Interviewer: The target is the (S)-ureidoglycine aminohydrolase cupin domain-containing protein from Flavobacteriales.

Target sequence: MEVIKLSYPENDCYLKYIIQKQEKGIAVDCGSVVLKKGQKLDFKTLDSHEISYLISGKLKVFTKDGNEKIMNAGDLIYLNKDEIRKTETLEKSEILFFLFKED

Starting minibinder: MSKEEALSILDSVAQAAFNKAGPNNSEIIDAYEKVKSLIEMGDIELAKRRMRSFIKSAEKYPKDPWKTEMGKGFKELIKKLEQ

Here is the predicted structure of the unmutated complex.
């Protein structure tokens, strides 16, 4: 059992990995993201399922098929493995994310 | 090899990938930060597993310049970590 204080990326990096575990055929990652108002993340594909929690701020999230969703503070998003999304930051945002997959 | 040497090589691998894709490619940043964090924590075996996973995924896109470049760099880093 580990208790770890949530921390955020510093300097010019927007992403920090905090926990990375791989045991019994399961890989789990946890980290944080800080995005400035107006910051955009290009379409990104991960080979993991994702759950992300918007701690603060406001995001617009786009899928490659043209769907868009607004995330407000307190919202969760679930992304299936291989889903491609792009992000536009409407307000300075702090995100806690979880990635998981079977090996 | 030392942690500092491994991180220096990793920085070079990421820079070569950025040179192919542009300086703010979010997929390069993700791959880099994931491996960097593990090397900094001293979990070299998991760092190698993550790099091998990337290499396997990159083989699906053999004509993608930055994925190919990063995969080559990860292969070289794994070799050096295993010496």
């Amino acid at each position: 059992m580990e208790v770890i204080k949530l921390s955020y990326p510093e300097n010019d990096c927007y992403l920090k990995y905090i926990i990375q575990k791989q045991e019994k055929g399961i890989a789990v990652d946890c980290g944080s993201v800080v995005l400035k108002k107006g910051q955009k993340l290009d379409f990104k594909t991960l080979d993991s399922h994702e759950i992300s929690y918007l701690i603060s701020g406001k995001l617009k999230v786009f899928t490659k098929d043209g769907n868009e969703k607004i995330m407000n503070a307190g919202d969760l998003i679930y992304l299936n493995k291989d889903e491609i999304r792009k992000t536009e930051t409407l307000e300075k945002s702090e995100i806690l994310f979880f990635l998981f997959k079977e090996d | 090899m030392s942690k500092e040497e491994a991180l220096s090589i990793l920085d070079s691998v990421a820079q070569a990938a950025f040179n192919k894709a542009g300086p703010n490619n979010s997929e390069i940043i993700d791959a880099y930060e994931k491996v960097k964090s593990l090397i900094e924590m001293g979990d070299i075996e998991l760092a190698k597993r993550r790099m091998r996973s990337f290499i396997k995924s990159a083989e699906k896109y053999p004509k993608d310049p930055w994925k190919t470049e990063m995969g080559k760099g990860f292969k070289e880093l794994i070799k050096k970590l295993e010496q």

Designer: All structures and binding changes here come from a computational model and are not measured.

Interviewer: The first design is I29N/S37L. The binder's Ile29 rests against target Tyr14, and its Ser37 hydrogen-bonds to the backbone of target Tyr17. What happens?

Designer: Predicted affinity is far lower than for the starting binder, our reference. No reliable bound structure emerges. Asparagine is less hydrophobic than isoleucine and leucine lacks serine's hydroxyl, so either mutation could be responsible.

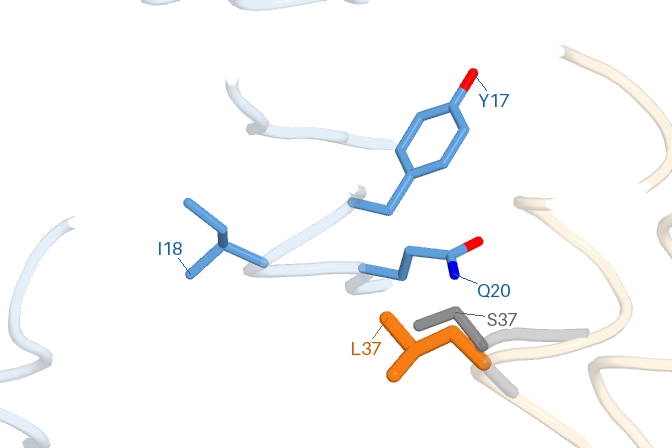
S37L near target Tyr17, Ile18 and Gln20, with the old side chain gray, the new one orange and target residues blue. The close-ups each come from a single predicted structure, whose polar contacts are dashed; the text follows the consensus of the predictions, so the two can differ.

Interviewer: What about I29F/S37V, at those same two contacts?

Designer: Again predicted affinity is far lower, and the binder's placement is uncertain. Both designs remove the Ser37 hydroxyl, which suggests it matters, though both also replace Ile29.

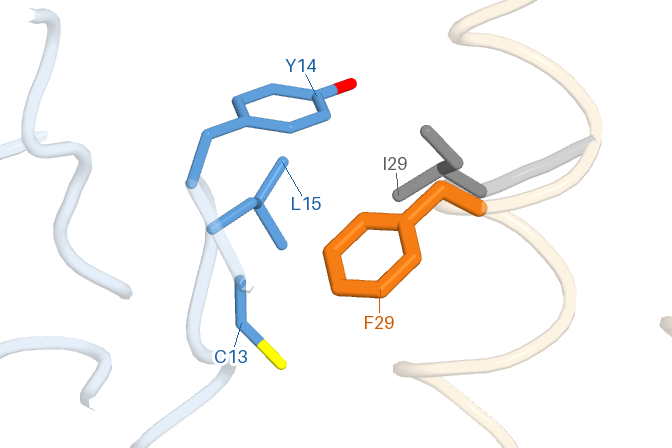
I29F beside target Cys13, Tyr14 and Leu15.

Interviewer: Next is E27I/R50F. Binder Glu27 grazes target Lys44 and Thr45, while binder Arg50 forms a salt bridge with target Asp29 and lies near target Lys101.

Designer: This gives much lower predicted affinity, with no dependable pose. Losing the salt bridge may outweigh any relief from the like charge nearby, but the mutations aren't separated.

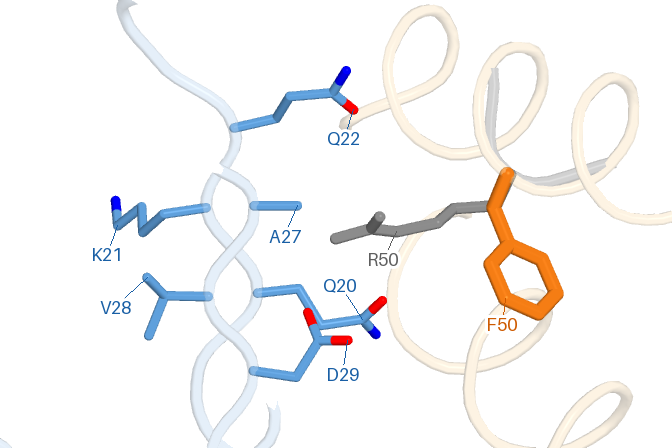
R50F overlaid on the reference pose, near target Gln22, Ala27 and Asp29.

Interviewer: In S26Y/S53H, both binder serines start with only faint contacts, Ser26 to target Tyr14 and Lys44, and Ser53 to target Lys101. How does it fare?

Designer: Predicted affinity is essentially unchanged, so the reference stays. The tyrosine lies against target Tyr14 and Leu41 and hydrogen-bonds to Gln39 and the Lys40 backbone. The histidine only brushes target Asp47 and Lys101. Added contacts need not bring a net gain.

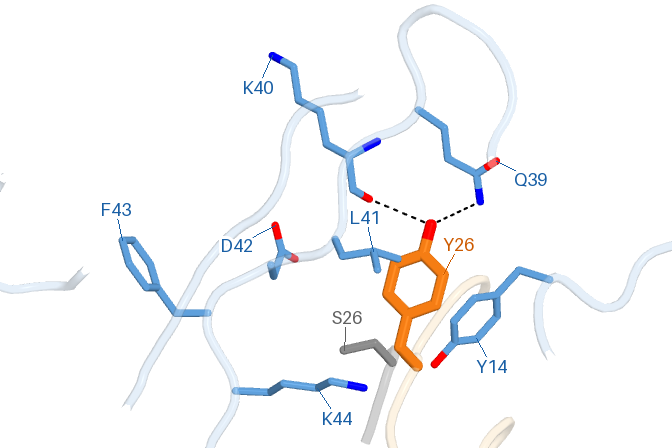
S26Y among target Tyr14, Gln39, Lys40 and Leu41.

Interviewer: And M41V/L46Q? Binder Met41 just reaches target Ile18, and binder Leu46 sits against target Gln20 and Gln22.

Designer: Predicted affinity is lower. There is no trustworthy pose to inspect, but glutamine may cover that patch less well than leucine, or valine may suit the helix less well than methionine.

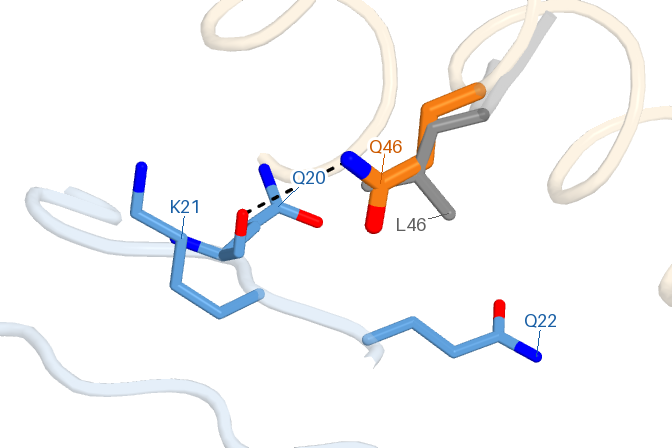
L46Q beside target Gln20, Lys21 and Gln22.

Interviewer: I29V/K34N/R50A changes the binder's partners for target Tyr14 and Asp29, plus its Lys34, which lies on target Tyr17 and bonds through its backbone to target Gln20. What follows?

Designer: Far lower predicted affinity, and no settled binding mode. Every mutation shortens an interface side chain, so lost packing and the lost salt bridge could both contribute.

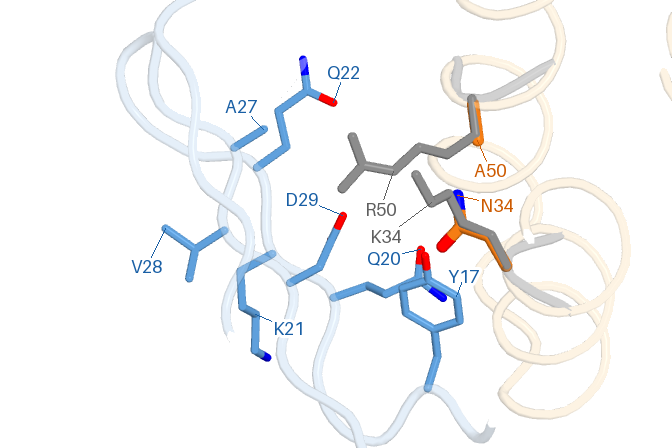
R50A and K34N overlaid on the reference pose, with target Tyr17, Gln20 and Asp29.

Interviewer: R50K/S53V replaces the arginine paired with target Asp29 and the serine near target Lys101. What does that do?

Designer: It lowers predicted affinity and leaves the pose unclear. Positive charge alone may not replace arginine's reach and hydrogen bonding, although the valine could also be the cause.

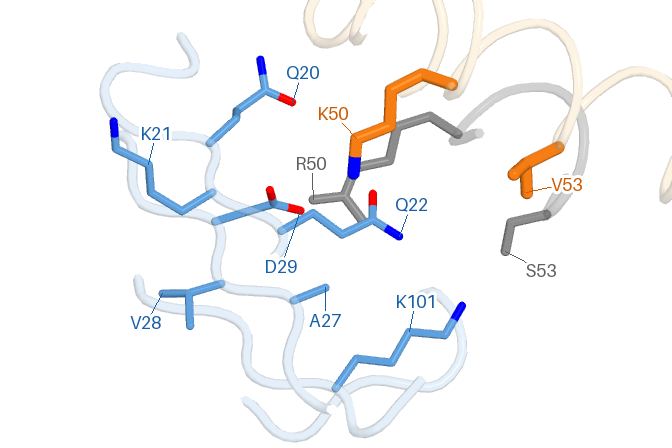
R50K and S53V with target Gln22, Asp29 and Lys101.

Interviewer: What about S26P alone, at the serine that skims target Tyr14 and Lys44?

Designer: Predicted affinity is higher, and this becomes the reference. The proline nestles against target Asp42 and Lys44, while binder Asp30 loses contact with target Leu15. Proline is often well tolerated at the start of a helix, as here in helix 2, and may offer a compact, rigid packing surface.

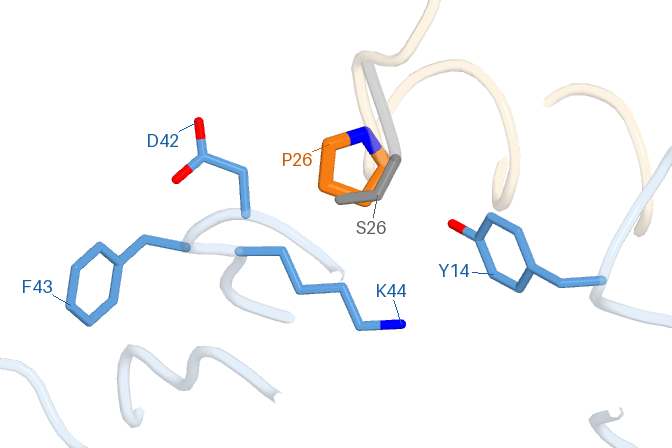
S26P near target Tyr14, Asp42 and Lys44.

Interviewer: Then comes K34R/A58V. Binder Lys34 contacts target Tyr17 and Gln20, and binder Ala58 has no consistent target contact.

Designer: The pair has higher predicted affinity, and both mutations carry forward. The arginine keeps lysine's contacts, adding a hydrogen bond to target Tyr17 and a salt bridge with target Asp29. Binder Pro26 shifts toward target Tyr14 and Leu41. The valine makes no lasting contact, so arginine is the likelier contributor, though it isn't isolated.

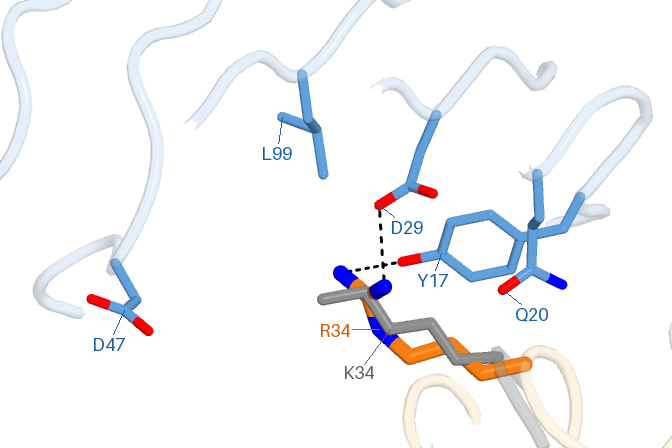
K34R with target Tyr17, Gln20 and Asp29.

Interviewer: P26V/D30Q/R34K replaces that proline and arginine, along with binder Asp30, which hydrogen-bonds to target Tyr17 and pairs with target Lys44. What is the outcome?

Designer: Predicted affinity is much lower. The valine touches target Leu41 and Lys44 but not Tyr14. The glutamine hydrogen-bonds to target Lys44 without a charge pair, and the lysine still bridges to target Asp29. Neither hydrogen-bonds to target Tyr17, which may be part of the cost.

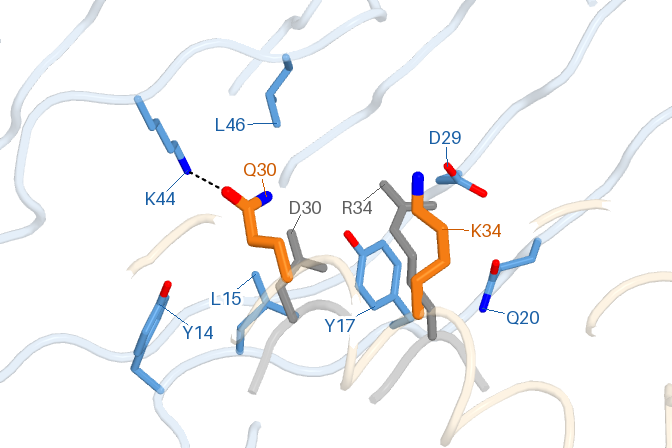
D30Q and R34K near target Tyr17, Asp29 and Lys44.

Interviewer: How about M41R/T68K? Binder Met41 grazes target Ile18, and binder Thr68 has no regular partner on the target.

Designer: Predicted affinity comes out lower. The arginine forms a salt bridge with target Glu2, and the lysine finds no stable contact. Binder Pro26 loses its hold on target Tyr14, though that need not be the cause.

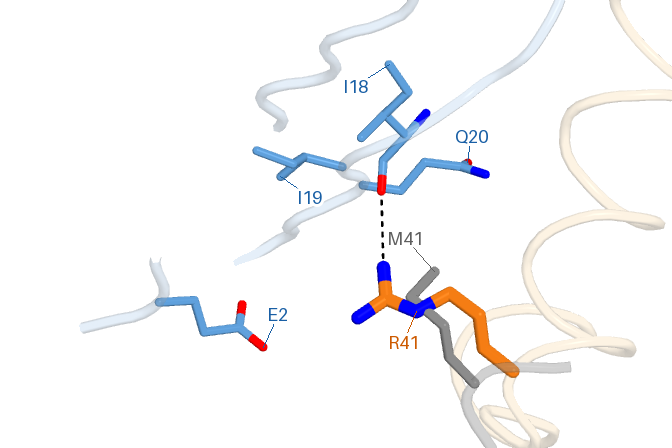
M41R near target Glu2, Ile18 and Gln20.

Interviewer: And M41R by itself, replacing that light contact with target Ile18?

Designer: That also lowers predicted affinity. The arginine hydrogen-bonds to the backbone of target Ile18, while binder Pro26 leaves target Tyr14 and Leu41. Perhaps that bond is too little to pay for restraining a long, charged side chain.

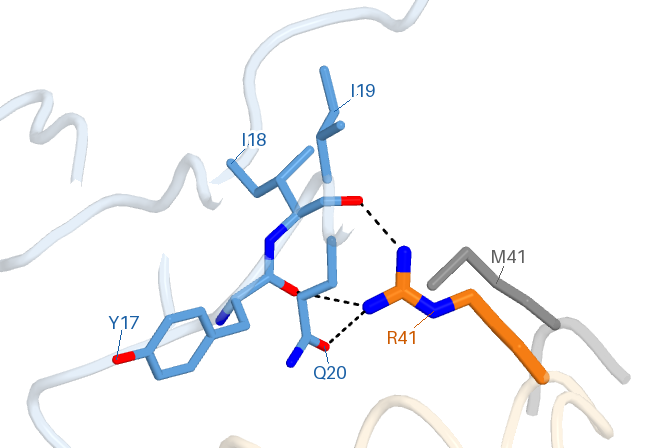
M41R beside target Tyr17, Ile18, Ile19 and Gln20.

Interviewer: M41R/E59S changes the same methionine and binder Glu59, which has no persistent target contact. What then?

Designer: Predicted affinity is lower here too. The arginine reaches both target Glu2 and the Ile18 backbone, and binder Pro26 loses the same contacts. Pairing with target Glu2 appears insufficient.

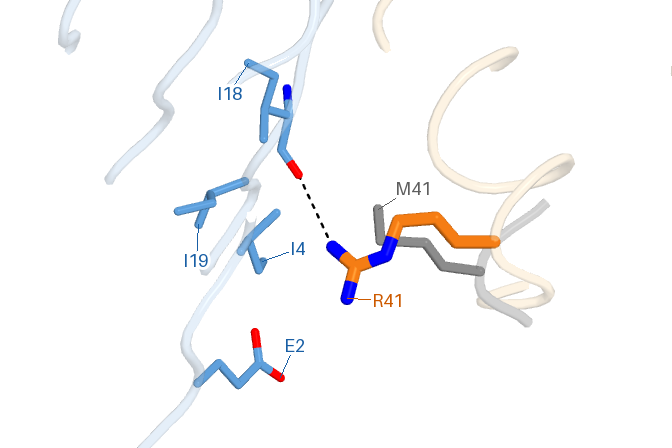
M41R with target Glu2, Ile4 and Ile18.

Interviewer: Next is N24D/P26E/R34Y. Binder Asn24 brushes target Asp12, the proline lies on target Tyr14 and Leu41, and the arginine engages target Tyr17, Gln20 and Asp29.

Designer: Predicted affinity is far lower, without a reliable complex. Tyrosine cannot supply the salt bridge, and the new acidic residues may be repelled by target Asp12 and Asp42. Their separate effects are unknown.

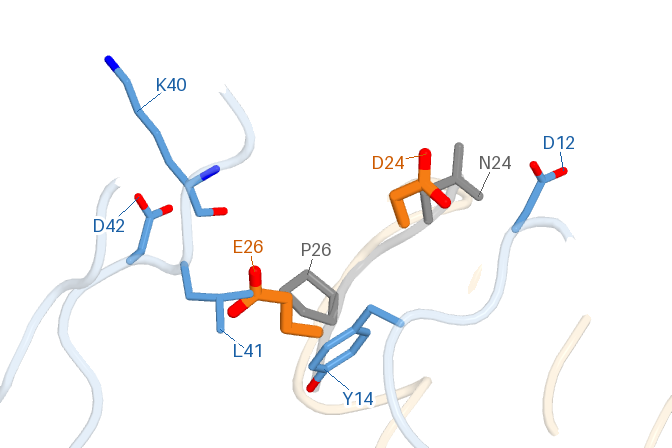
N24D and P26E overlaid on the reference pose, near target Asp12, Tyr14 and Asp42.

Interviewer: What about M41R/D43N? That changes the methionine beside target Ile18 and binder Asp43, a loop residue with no sustained target contact.

Designer: Predicted affinity is higher, making this the reference. The arginine now lies against target Ile18 and hydrogen-bonds to target Gln20 and the backbones of Tyr17 and Ile18. Since M41R alone fares worse, D43N makes the difference in this background, perhaps by removing a charge that diverts the arginine. Binder Pro26 trades target Tyr14 and Leu41 for Lys44, so losing Tyr14 cannot alone explain the earlier M41R results.

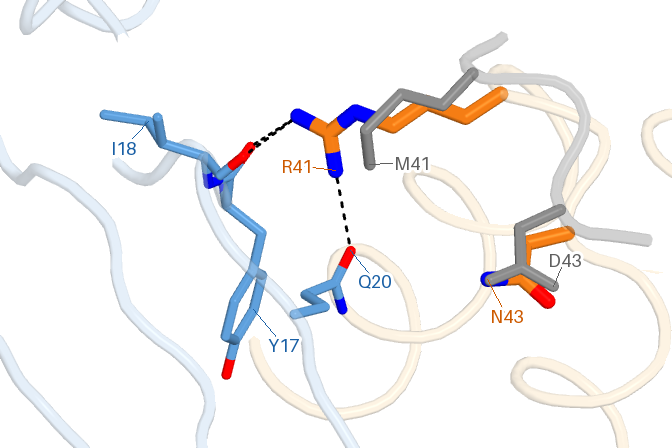
M41R and D43N with target Tyr17, Ile18 and Gln20.

Interviewer: In Y32K/S57F/E59S, binder Ser57 touches target Asp47, while binder Tyr32 and Glu59 have no consistent target contacts. How does it compare?

Designer: It has higher predicted affinity, and all three mutations join the reference. The phenylalanine rests on target Asp47, and the other two still lack steady contacts. Binder Arg34 and Arg50 gain packing against target Asp29, but lose salt bridges to target Asp29 and Asp103, respectively. The ring may cover more surface, but the contacts don't clearly explain the gain.

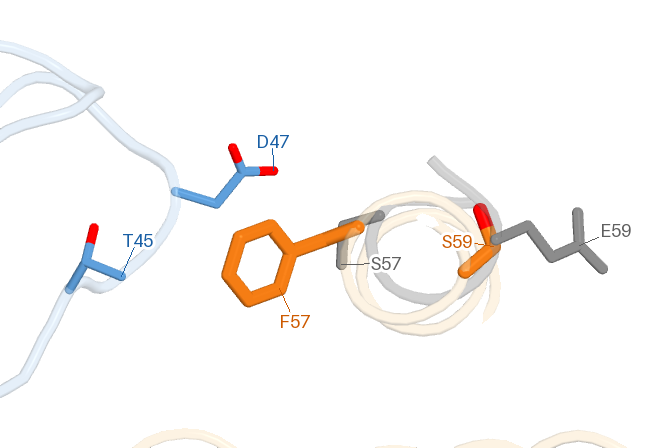
S57F and E59S with target Thr45 and Asp47.

Interviewer: Now R34Q/R49Y/S53R. Binder Arg34 contacts target Tyr17, Gln20 and Asp29. Binder Arg49 bonds to target Gln22 and pairs with Asp103, and binder Ser53 hydrogen-bonds to target Lys101 and Asp103.

Designer: Predicted affinity is lower. The glutamine loses target Asp29 and the hydrogen bond to Tyr17. The tyrosine still touches target Gln22 and Asp103, but without a salt bridge, and binder Leu46 loses target Gln20 and Lys21. A new bridge from binder Arg53 to target Asp47 apparently doesn't compensate.

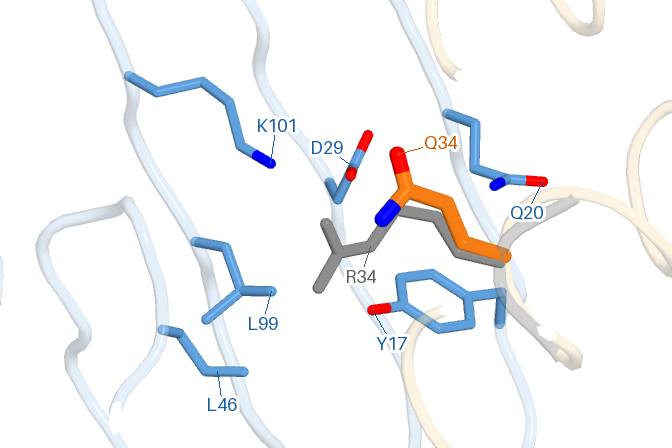
R34Q near target Tyr17, Gln20 and Asp29.

Interviewer: And E33R? Binder Glu33 lies across target Cys13, Leu15 and Tyr17.

Designer: Predicted affinity is far lower. The arginine touches the same residues, but binder Asp30, Arg34 and Arg41 lose packing against target Leu46, Asp29 and Ile18, respectively. A longer side chain of opposite charge may disturb how the whole helix sits.

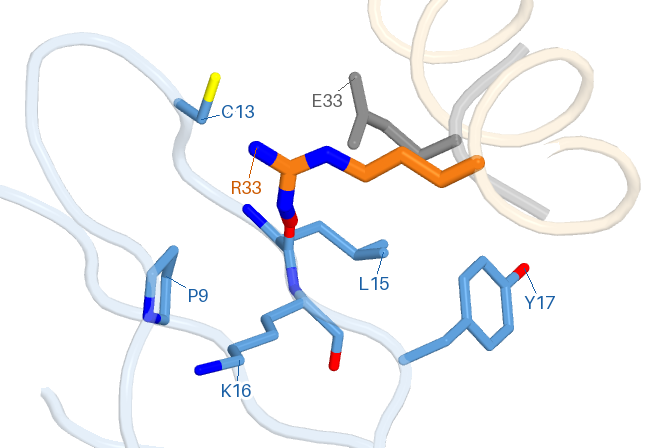
E33R beside target Cys13, Leu15 and Tyr17.

Interviewer: Which design is best overall?

Designer: The one carrying S26P/Y32K/K34R/M41R/D43N/S57F/A58V/E59S. Its predicted affinity is far higher than the starting binder's, and its interface is modelled with confidence.

Final sequence: MSKEEALSILDSVAQAAFNKAGPNNPEIIDAKERVKSLIERGNIELAKRRMRSFIKFVSKYPKDPWKTEMGKGFKELIKKLEQ

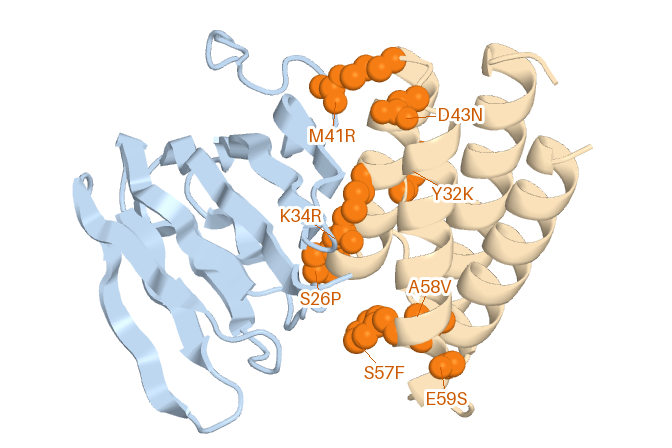
The final complex, with the target pale blue, the binder pale orange and side chains that differ from the start as orange spheres.

Interviewer: What does this target want from a binder?

Designer: The predictions favor two helices lying against its strands and neighboring loops. On binder helix 2, they favor proline at 26 by target Asp42 and Lys44, glutamate over arginine at 33, and arginine at 34 against target Tyr17 and Asp29. Arginine at 41, bonding to the target's strand backbone, is favored only alongside the neutral binder Asn43.

On binder helix 3, they favor leucine at 46 against target Gln20 to Gln22, arginines at 49 and 50 for target Asp103 and Asp29, and possibly an aromatic ring at 57. These preferences rest on combined mutations, as do those for the binder's Arg34, hydrophobic Ile29, acidic Asp30 and small, polar Ser37.

The predictions argue against reversing the charge at 33, removing the arginines that face target Asp29, or replacing Ile29 and Ser37 together. They also show that a new salt bridge does not guarantee higher predicted affinity.